Editing a nanobody against a MerR-family transcriptional regulator

The target was a DNA-binding transcriptional regulator of the MerR family from Pseudomonadota, possibly just one domain of it. The site combined several helices with two loop stretches, offering both hydrophobic side chains and exposed backbone.

Target sequence: MSQSRSKLTLGQLAKRVGLARSSILYYESIGLLAPHGRSPAGYRFYGESELDRLLTIRRLRESGLALADIRSILSPSEESAARGGTGPMALLEKRLLGLSQEVQRIRKQQRDLARLLAAPDVLNGRQHWDKESWVELLRRAGFNEEAMHLWHIEFEREDPDQHASFLKLLGLDPAEVARIRCWSRVKTDK

Starting nanobody (VHH, 125 residues): EVQLVESGGGLVQPGGSLRLSCAASGFLVILNDVSWVRQAPGKGLEWIGRISNGGTTDYNPSLKSLVTISRDNSKNTLYLQMNSLRAEDTATYYCAKPKEYTGGDYDNINLLAYWGQGTTVTVSS

In silico complex, binder last:
């Protein structure tokens, strides 16, 4: 083989990947990993394939997959087929959709906090927002145009008088306030 | 369920080339070690090579100059490209995978647990 690098001990592998030695040994005990071989002195050694395998395991763990699911993905068996639906694609899809649900929950939390920041009677010396500073705050928080529109729609639906007051505090002229409030009221959930 | 289905076998003239396919289901080829193995008529199994989940290929040294293993992850399919075929390359060709990760013991045919039905290659004038 033309590779110049080579053999890692268990300790070197652990350090290289940022995992405890006990985690690596556990993965071996359940069949997810095995050493490339043993030295004449009996020490485990690991090559590039084992490093790549362990990095794959770590990536899947960092994505929030349970170890049992990782085992099913990396070592599929007849037992996983007995439930009638399965395979690695289904487990990955389930995790992906679960993450999407969590993103939606976090985005709702951001909209709720933005609503509190827009409250006219903040107890601790509220910042005076203008249009530019407000949009910049929301942009820094990752709001796109649709998220900003949804925030206004929710605000107008829940407290139209406070929404109107907030828009005036931003310094928008009456035509702009009316326009924003108009489209905030006609948006319906289909 | 884990399934492996080989295709692309047939009759080929000496000196010719052939590409075999192994369509996999029930697992992702990008995440698994998969081997090619062959069995000539009346002979034992011969390990050809493997592709690891990291994309590393390892080959039987006696066949290394004649074969190339590759994969197409979007089709969940492996390939075995064979060149300069000779009569002694007449065999049934299998793709197979182990149940668990083998480490350095990747060429140990006894650890291969899931096998395809095979595809037959005949090299003959």
């Amino acid at each position: 083989m033309s590779q110049s690098r080579s053999k890692l001990t268990l300790g070197q592998l652990a350090k290289r990947v940022g995992l405890a030695r006990s985690s690596i040994l556990y993965y071996e005990s359940i069949g997810l990993l095995a050493p490339h071989g043993r030295s004449p002195a009996g020490y485990r050694f690991y090559g590039e394939s084992e490093l790549d395998r362990l990095l794959t395991i770590r990536r899947l763990r960092e994505s929030g997959l349970a170890l049992a699911d990782i085992r099913s993905i990396l070592s599929p068996s007849e037992e996983s087929a007995a439930r009638g639906g399965t395979g690695p694609m289904a487990l990955l899809e389930k995790r992906l959709l679960g993450l999407s649900q969590e993103v939606q929950r976090i985005r709702k939390q951001q909209r709720d906090l933005a609503r509190l920041l827009a409250a006219p009677d903040v107890l601790n010396g509220r910042q005076h927002w203008d249009k530019e500073s407000w949009v910049e705050l929301l942009r820094r928080a990752g709001f796109n145009e649709e998220a900003m529109h949804l925030w206004h729609i929710e605000f107008e639906r829940e407290d139209p008088d406070q929404h109107a007051s907030f828009l005036k505090l931003l310094g928008l002229d009456p035509a702009e306030v009316a326009r924003i409030r108009c489209w905030s009221r006609v948006k319906t959930d289909k | 369920e884990v399934q492996l289905v080989e295709s692309g076998g047939g009759l080929v003239q000496p000196g010719g080339s052939l590409r075999l396919s192994c369509a996999a289901s029930g697992f992702l080829v990008i995440l698994n070690d998969v081997s090619w193995v062959r069995q000539a008529p009346g002979k034992g199994l011969e390990w050809i090579g493997r592709i690891s989940n990291g994309g590393t290929t390892d080959y039987n040294p006696s066949l290394k100059s004649l074969v190339t293993i590759s994969r197409d992850n979007s089709k969940n399919t492996l390939y075995l490209q064979m060149n300069s075929l000779r009569a002694e390359d007449t065999a049934t060709y299998y793709c197979a995978k182990p149940k668990e990760y083998t480490g350095g013991d990747y060429d140990n045919i006894n650890l291969l647990a899931y096998w395809g039905q095979g595809t037959t290659v005949t090299v003959s004038s």

All structures and binding changes here were computed, not measured in the lab. Numbering runs sequentially along each chain rather than by an antibody scheme.

In the starting model, the binder's CDR3 lay along the target loop from Gly31 to His36. Binder Tyr101 made a backbone hydrogen bond with target Gly31 and rested against target Leu33, Ala34, Glu50 and Arg53, while binder Gly104 paired with the backbone of target Pro35 and His36. CDR2 met the helix carrying target Ser49 and Thr56, and CDR1 reached target Leu74, Pro88 and Met89. This design was the first running best.

1. For the Glu100→Thr and Tyr114→Ser candidate, the predicted binding affinity improved. In CDR3, Thr100 lay against target Gly31 as the glutamate had. Tyr114 had hydrogen-bonded to the backbone of target Pro76, whereas Ser114 found no lasting contact, and the bond from binder Asn53 to target Thr56 also disappeared. These contacts did not explain the gain, and neither edit could be credited alone. Both were carried forward.

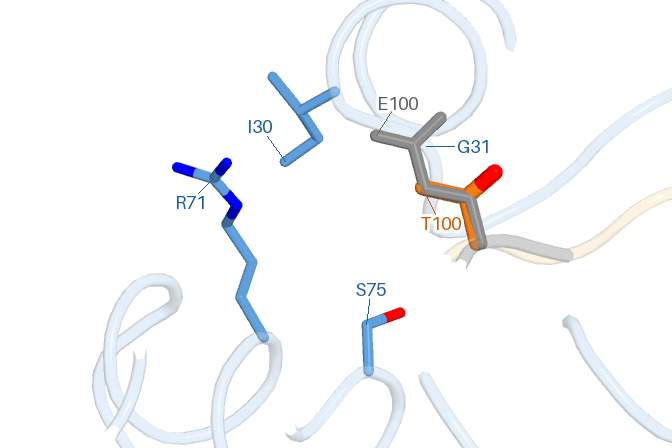
Glu100→Thr, with the old side chain in gray, the new one in orange, and target Ile30, Gly31, Arg71 and Ser75 in blue. These views use one predicted model apiece and draw its polar contacts as dashes; some don't hold up in repeat predictions, and the text doesn't count them.

2. Next came Leu31→Phe with Asn32→His, and predicted affinity for the target improved. In CDR1, Leu31 had made a backbone hydrogen bond to target Arg53 and touched target Leu74. Phe31 kept both contacts and also reached target Thr56, Leu60 and Ile73, so the larger ring probably covered this mostly hydrophobic patch better. Binder Asn32 had only skimmed the target, while His32 bonded to the backbone of target Ile73 and leaned on Leu74 and Pro76. Binder Phe27 loosened its contact with that proline. The pair entered the running best together.

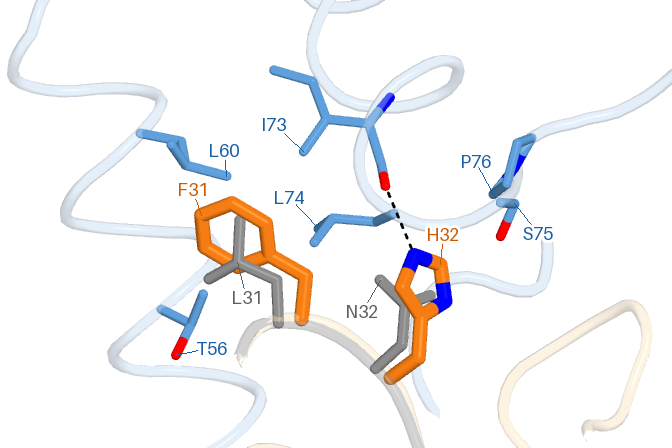
Leu31→Phe and Asn32→His beside target Thr56, Leu60 and Ile73 through Pro76.

3. Ser52→Asn and Gly104→His, when placed in the running best, were predicted to be strongly unfavorable to binding. Ser52 in CDR2 had only grazed target Ser49, but Gly104 in CDR3 had paired backbone to backbone with target Pro35 and His36. The candidate could not be placed reliably on the target, so its contacts were unknown. A histidine may have disturbed that close pairing, although the two edits were not separated. Neither was kept.

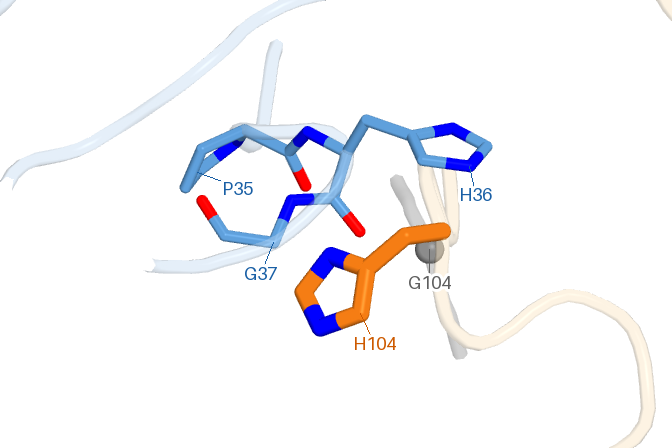
Gly104→His laid onto the earlier design's pose, near target Pro35, His36 and Gly37.

4. The Thr100→Pro edit hurt predicted binding badly. Thr100 had rested on target Gly31, and no trustworthy arrangement emerged with proline. Proline restricts the backbone and removes its amide hydrogen, which may have distorted CDR3 right beside the extensive contacts of binder Tyr101. Threonine stayed.

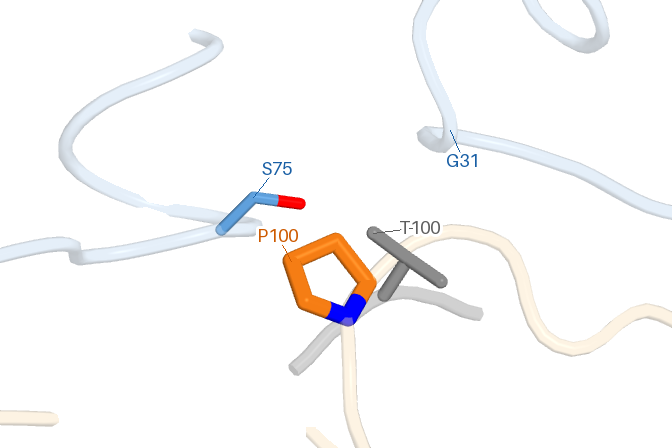
Thr100→Pro overlaid on the earlier pose, with target Gly31 and Ser75.

5. In this binder, Leu28→Val with His32→Phe sharply reduced predicted binding. In CDR1, Leu28 had spanned target Pro88 and Met89, while the shorter valine reached only Met89. Phe32 retained contact with target Pro76 but lost the histidine's contacts with Ile73 and Leu74. Thinner packing at two points of CDR1 was a plausible cause, with each edit's share unknown. Both were dropped.

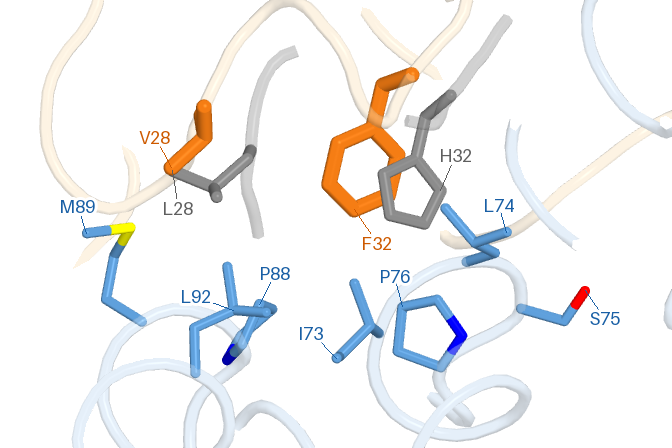
His32→Phe and Leu28→Val with target Ile73 through Pro76, Pro88, Met89 and Leu92.

6. For the Phe27→Ile and Gly103→Ala candidate, the computed affinity declined steeply. Phe27 in CDR1 had brushed target Pro76 and Pro88, and Gly103 in CDR3 had lightly touched target Ala34, Pro35, His36 and Glu50. The edited complex was too uncertain to interpret. Either residue could have mattered through loop shape, since glycine permits unusual backbone angles and an aromatic ring can brace a loop. The running best stood.

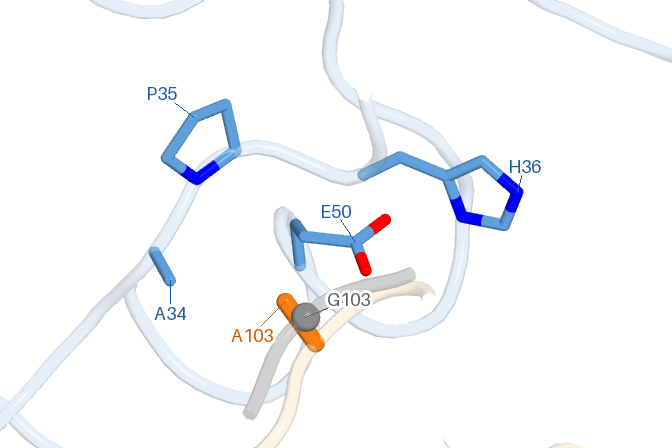
Gly103→Ala near target Ala34, Pro35, His36 and Glu50.

7. The edit here was Asn53→Tyr, and predicted affinity for the target worsened greatly. Asn53 in CDR2 had lain against target Arg53. Tyrosine kept that contact and added target Asp52 and Thr56, but binder Arg50 lost its hydrogen bond to target Ser49. The bulky ring may have shifted CDR2 on the helix, costing more than the extra contact repaid. Asparagine was retained.

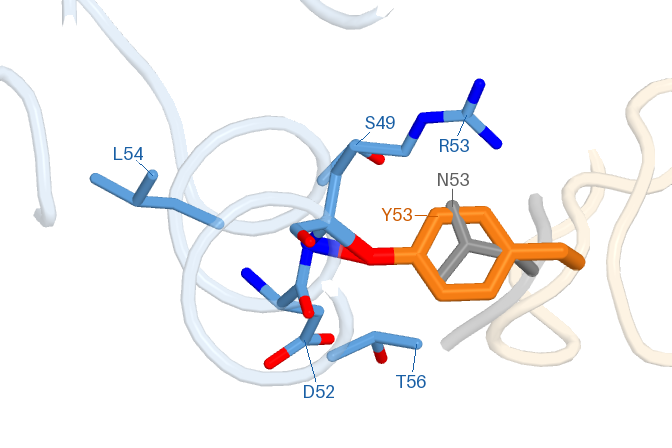
Asn53→Tyr facing target Ser49, Asp52, Arg53 and Thr56.

8. In the model, His32→Phe and Thr56→Ser seemed unfavorable to binding when placed in the running best. Phe32 lay across target Leu74, Ser75 and Pro76, without the histidine's bond to Ile73. In CDR2, binder Thr56 had skimmed target Glu48, Ser49 and Asp52, and serine skimmed only Ser49. The decline was smaller than for candidate 5, which shared His32→Phe, hinting that shortening binder Leu28 had carried its own cost there. Neither edit was adopted.

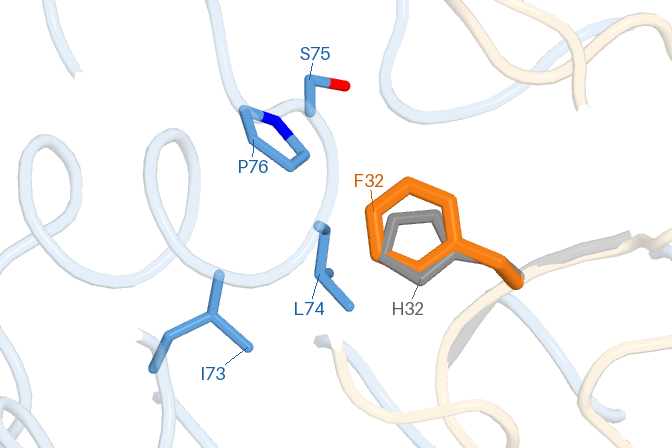
His32→Phe alongside target Ile73, Leu74, Ser75 and Pro76.

9. The Lys97→Trp and Lys99→Tyr edits hurt predicted binding. These CDR3 lysines had made only glancing contact with target Pro76 and Ser75, respectively. Trp97 settled against target Pro76 and Tyr99 against target Glu78, while binder Val2 lost its contact with Pro76. The tryptophan may simply have displaced an existing partner, and removing positive charge near a glutamate may also have been costly. Both lysines stayed.

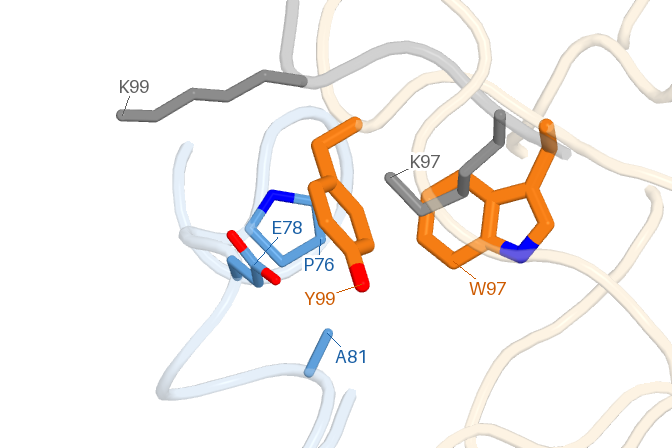
Lys99→Tyr and Lys97→Trp near target Pro76, Glu78 and Ala81.

10. In this binder, Phe31→Val reduced modelled binding. Valine preserved the backbone bond to target Arg53 and the contact with Leu74, but fell short of target Thr56, Leu60 and Ile73. As a single edit, it supported the inference that the ring's reach across this patch was useful in itself. Phenylalanine remained.

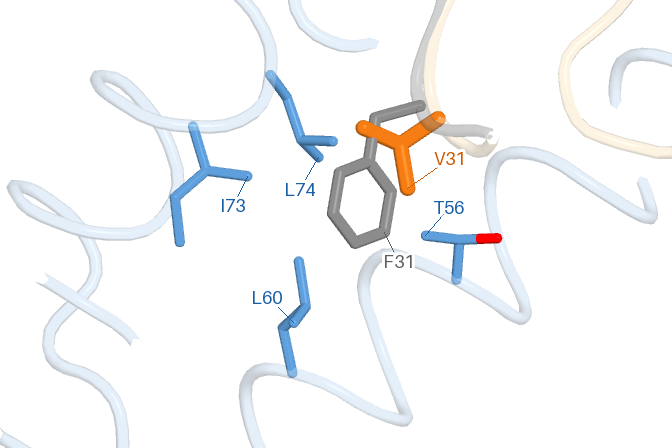
Phe31→Val among target Thr56, Leu60, Ile73 and Leu74.

11. For the Phe27→Met and Gly103→Glu candidate, the expected affinity declined sharply. Both original residues had touched the target only lightly, and the edited binder had no dependable placement. Glutamate would have put bulk and negative charge near target Glu50, but charge could not be the whole story if the same cause lay behind candidate 6, which had alanine there. Both candidates also removed binder Phe27, leaving the blame unresolved. The edits were discarded.

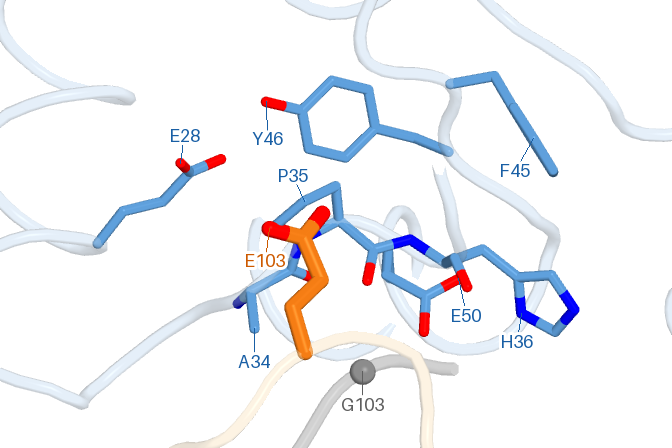
Gly103→Glu laid onto the earlier pose, with target residues including Ala34, Pro35, His36 and Glu50.

12. Next were Asn53→Phe and Lys99→Arg, and predicted affinity for the target worsened greatly. Binder Asn53 had contacted target Arg53, and binder Lys99 had grazed target Ser75. No reliable complex was available to show the new contacts. Since arginine preserved the positive charge and tyrosine alone had fared poorly at binder position 53, the aromatic ring was the likelier culprit. The running best was unchanged.

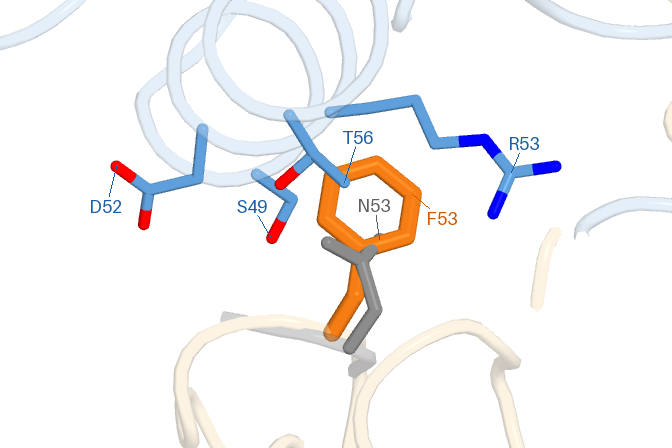
Asn53→Phe superimposed on the earlier pose, beside target Ser49, Asp52, Arg53 and Thr56.

13. His32→Val, when placed in the running best, was predicted to favor binding. Valine gave up the bond to target Ile73 and the packing against Leu74, keeping only Pro76. Around it, however, binder Phe27 regained target Pro76, binder Lys97 hydrogen-bonded to that proline's backbone, and binder Val2 reached target Ser77. Binder Asn53 lost its packing against target Arg53. A compact side chain may have let this target loop settle closer to its other partners, which would also fit the poorer results of both Phe32 candidates. Val32 was carried forward.

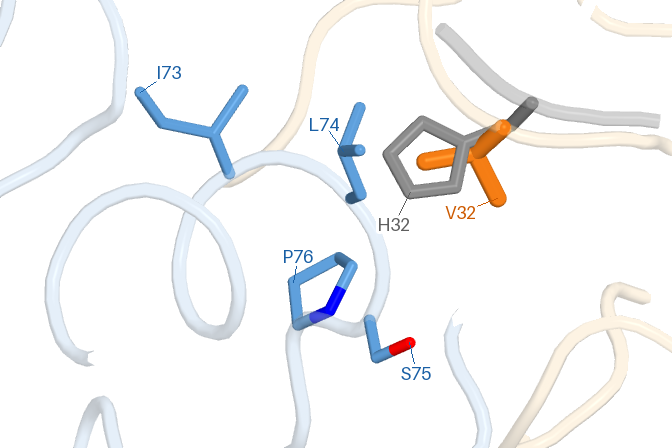
His32→Val next to target Ile73, Leu74, Ser75 and Pro76.

14. The Thr56→Leu and Gly103→Met edits hurt computed binding severely. Binder Thr56 had sat at the edge of target Ser49 and Asp52, and binder Gly103 had skirted target Ala34 through His36 and Glu50. The prediction gave no credible position for the candidate. A long side chain may not have fitted where the glycine had been, though the leucine could have contributed. Neither was retained.

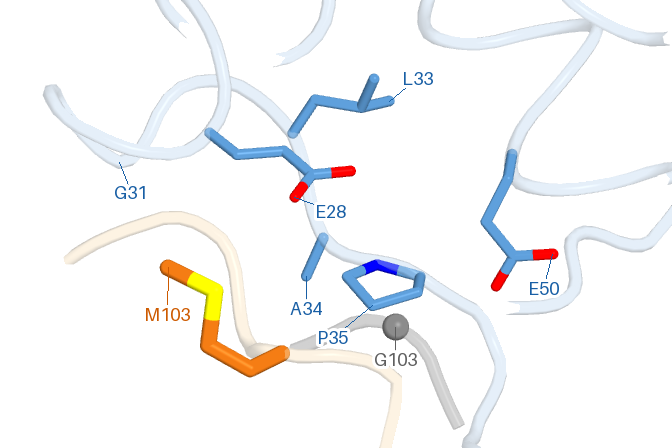
Gly103→Met with target Glu28, Gly31, Leu33, Ala34, Pro35 and Glu50.

15. In this binder, Phe27→Tyr with Gly103→Asp greatly reduced predicted binding. In the running best, Phe27 rested on target Pro76, while Gly103 still lay close to target Glu50. The new contacts could not be established. Tyrosine preserved the aromatic ring, so suspicion fell more on losing the glycine, without clearing the added hydroxyl. Both edits were dropped.

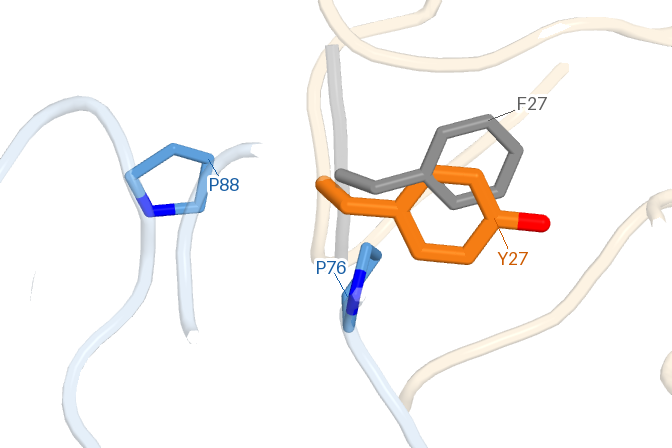
Phe27→Tyr laid onto the earlier pose, near target Pro76 and Pro88.

16. For the Gly103→Ser candidate, the predicted affinity declined steeply. Where glycine had made only faint contact, serine pressed against target Glu50 and hydrogen-bonded to it. Binder Asn53 gained a bond to target Thr56 and binder Thr56 gained one to target Asp52, while binder Val2 lost target Ser77. These mostly added contacts did not explain the decline. With the position now isolated, a need for glycine's small size or backbone freedom was the simplest inference covering every replacement tried. Gly103 stayed.

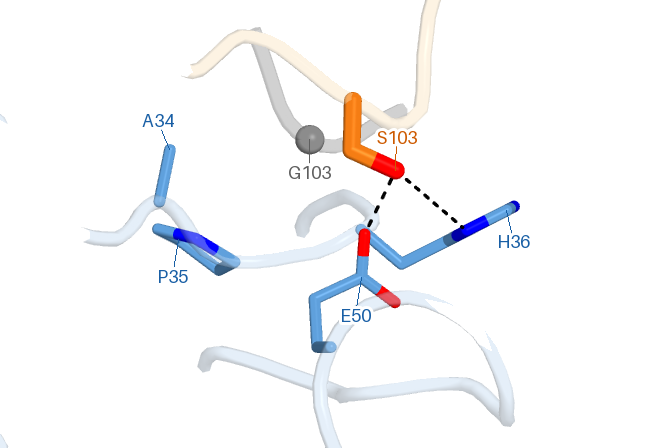
Gly103→Ser beside target Ala34, Pro35, His36 and Glu50.

17. The edit here was Gly104→Asp, and modelled affinity for the target worsened greatly. The glycine had bonded through its backbone to target Pro35 and His36, whereas the aspartate candidate could not be positioned with confidence. Repulsion from target Glu50 was possible, but disrupted backbone pairing would also fit the histidine in candidate 3. The edit was not kept.

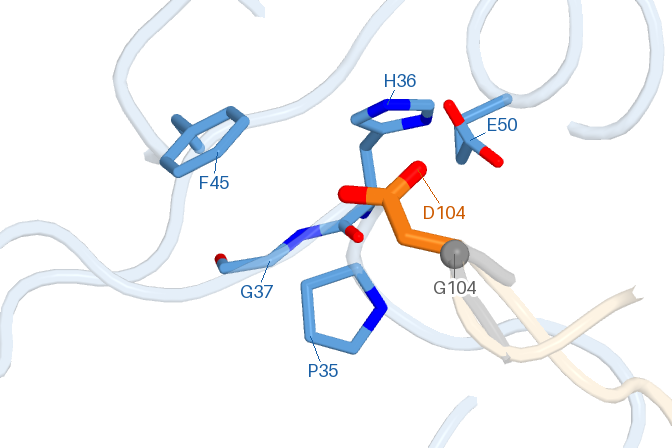
Gly104→Asp overlaid on the earlier pose, with target Pro35, His36, Gly37, Phe45 and Glu50.

18. In the prediction, Gly104→Pro seemed highly unfavorable to binding. No convincing complex emerged to compare with glycine's pairing to target Pro35 and His36. Proline cannot donate a backbone hydrogen bond and is far more rigid. Taken with histidine and aspartate, it suggested that this close approach depended on having no side chain at all. The running best stood.

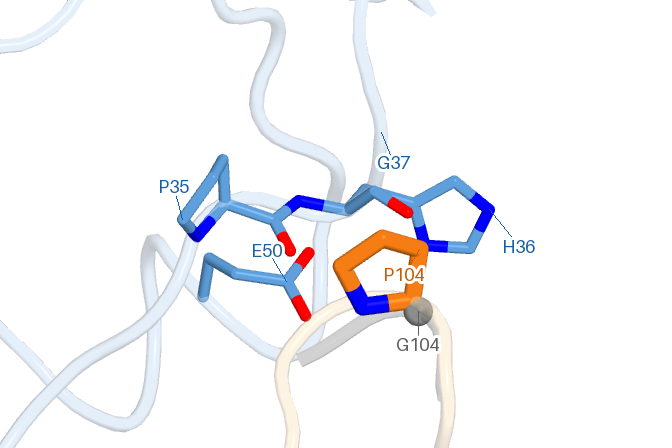
Gly104→Pro laid onto the earlier pose, near target Pro35, His36, Gly37 and Glu50.

The best design overall was candidate 13, which differed from the start by Leu31→Phe, Asn32→Val, Glu100→Thr and Tyr114→Ser. Its predicted binding was far better than the starting design's, although the modelled interface was only moderately confident.

Final sequence: EVQLVESGGGLVQPGGSLRLSCAASGFLVIFVDVSWVRQAPGKGLEWIGRISNGGTTDYNPSLKSLVTISRDNSKNTLYLQMNSLRAEDTATYYCAKPKTYTGGDYDNINLLASWGQGTTVTVSS

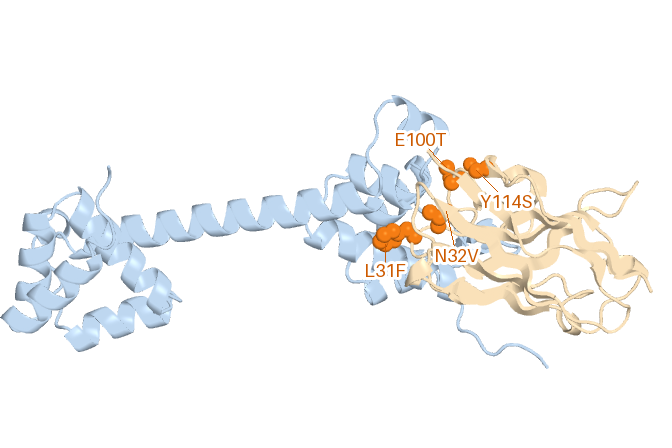
The whole final complex, with the target in pale blue, the binder in pale orange, and side chains that differ from the start as orange spheres.

Against this target, the predictions favored a hydrophobic CDR1 with side chains sized to their surroundings. That meant an aromatic ring at binder position 31 to cover target Thr56, Leu60, Ile73 and Leu74, and a compact valine at binder position 32 beside target Pro76, which binder Val2, Phe27 and Lys97 also contacted. Binder Leu28 against target Pro88 and Met89 appeared worth keeping, as did binder Thr100 and Ser114, though that evidence came from paired edits.

In CDR3, the predictions favored backbone pairing with the target loop from Gly31 to His36, made by binder Tyr101 and Gly104, with glycine at position 103 as well. They argued against replacing either glycine, putting proline at binder position 100, shrinking position 31, or adding an aromatic ring at position 53. Less directly, they also disfavored phenylalanine at binder position 32 and aromatic rings in place of both Lys97 and Lys99.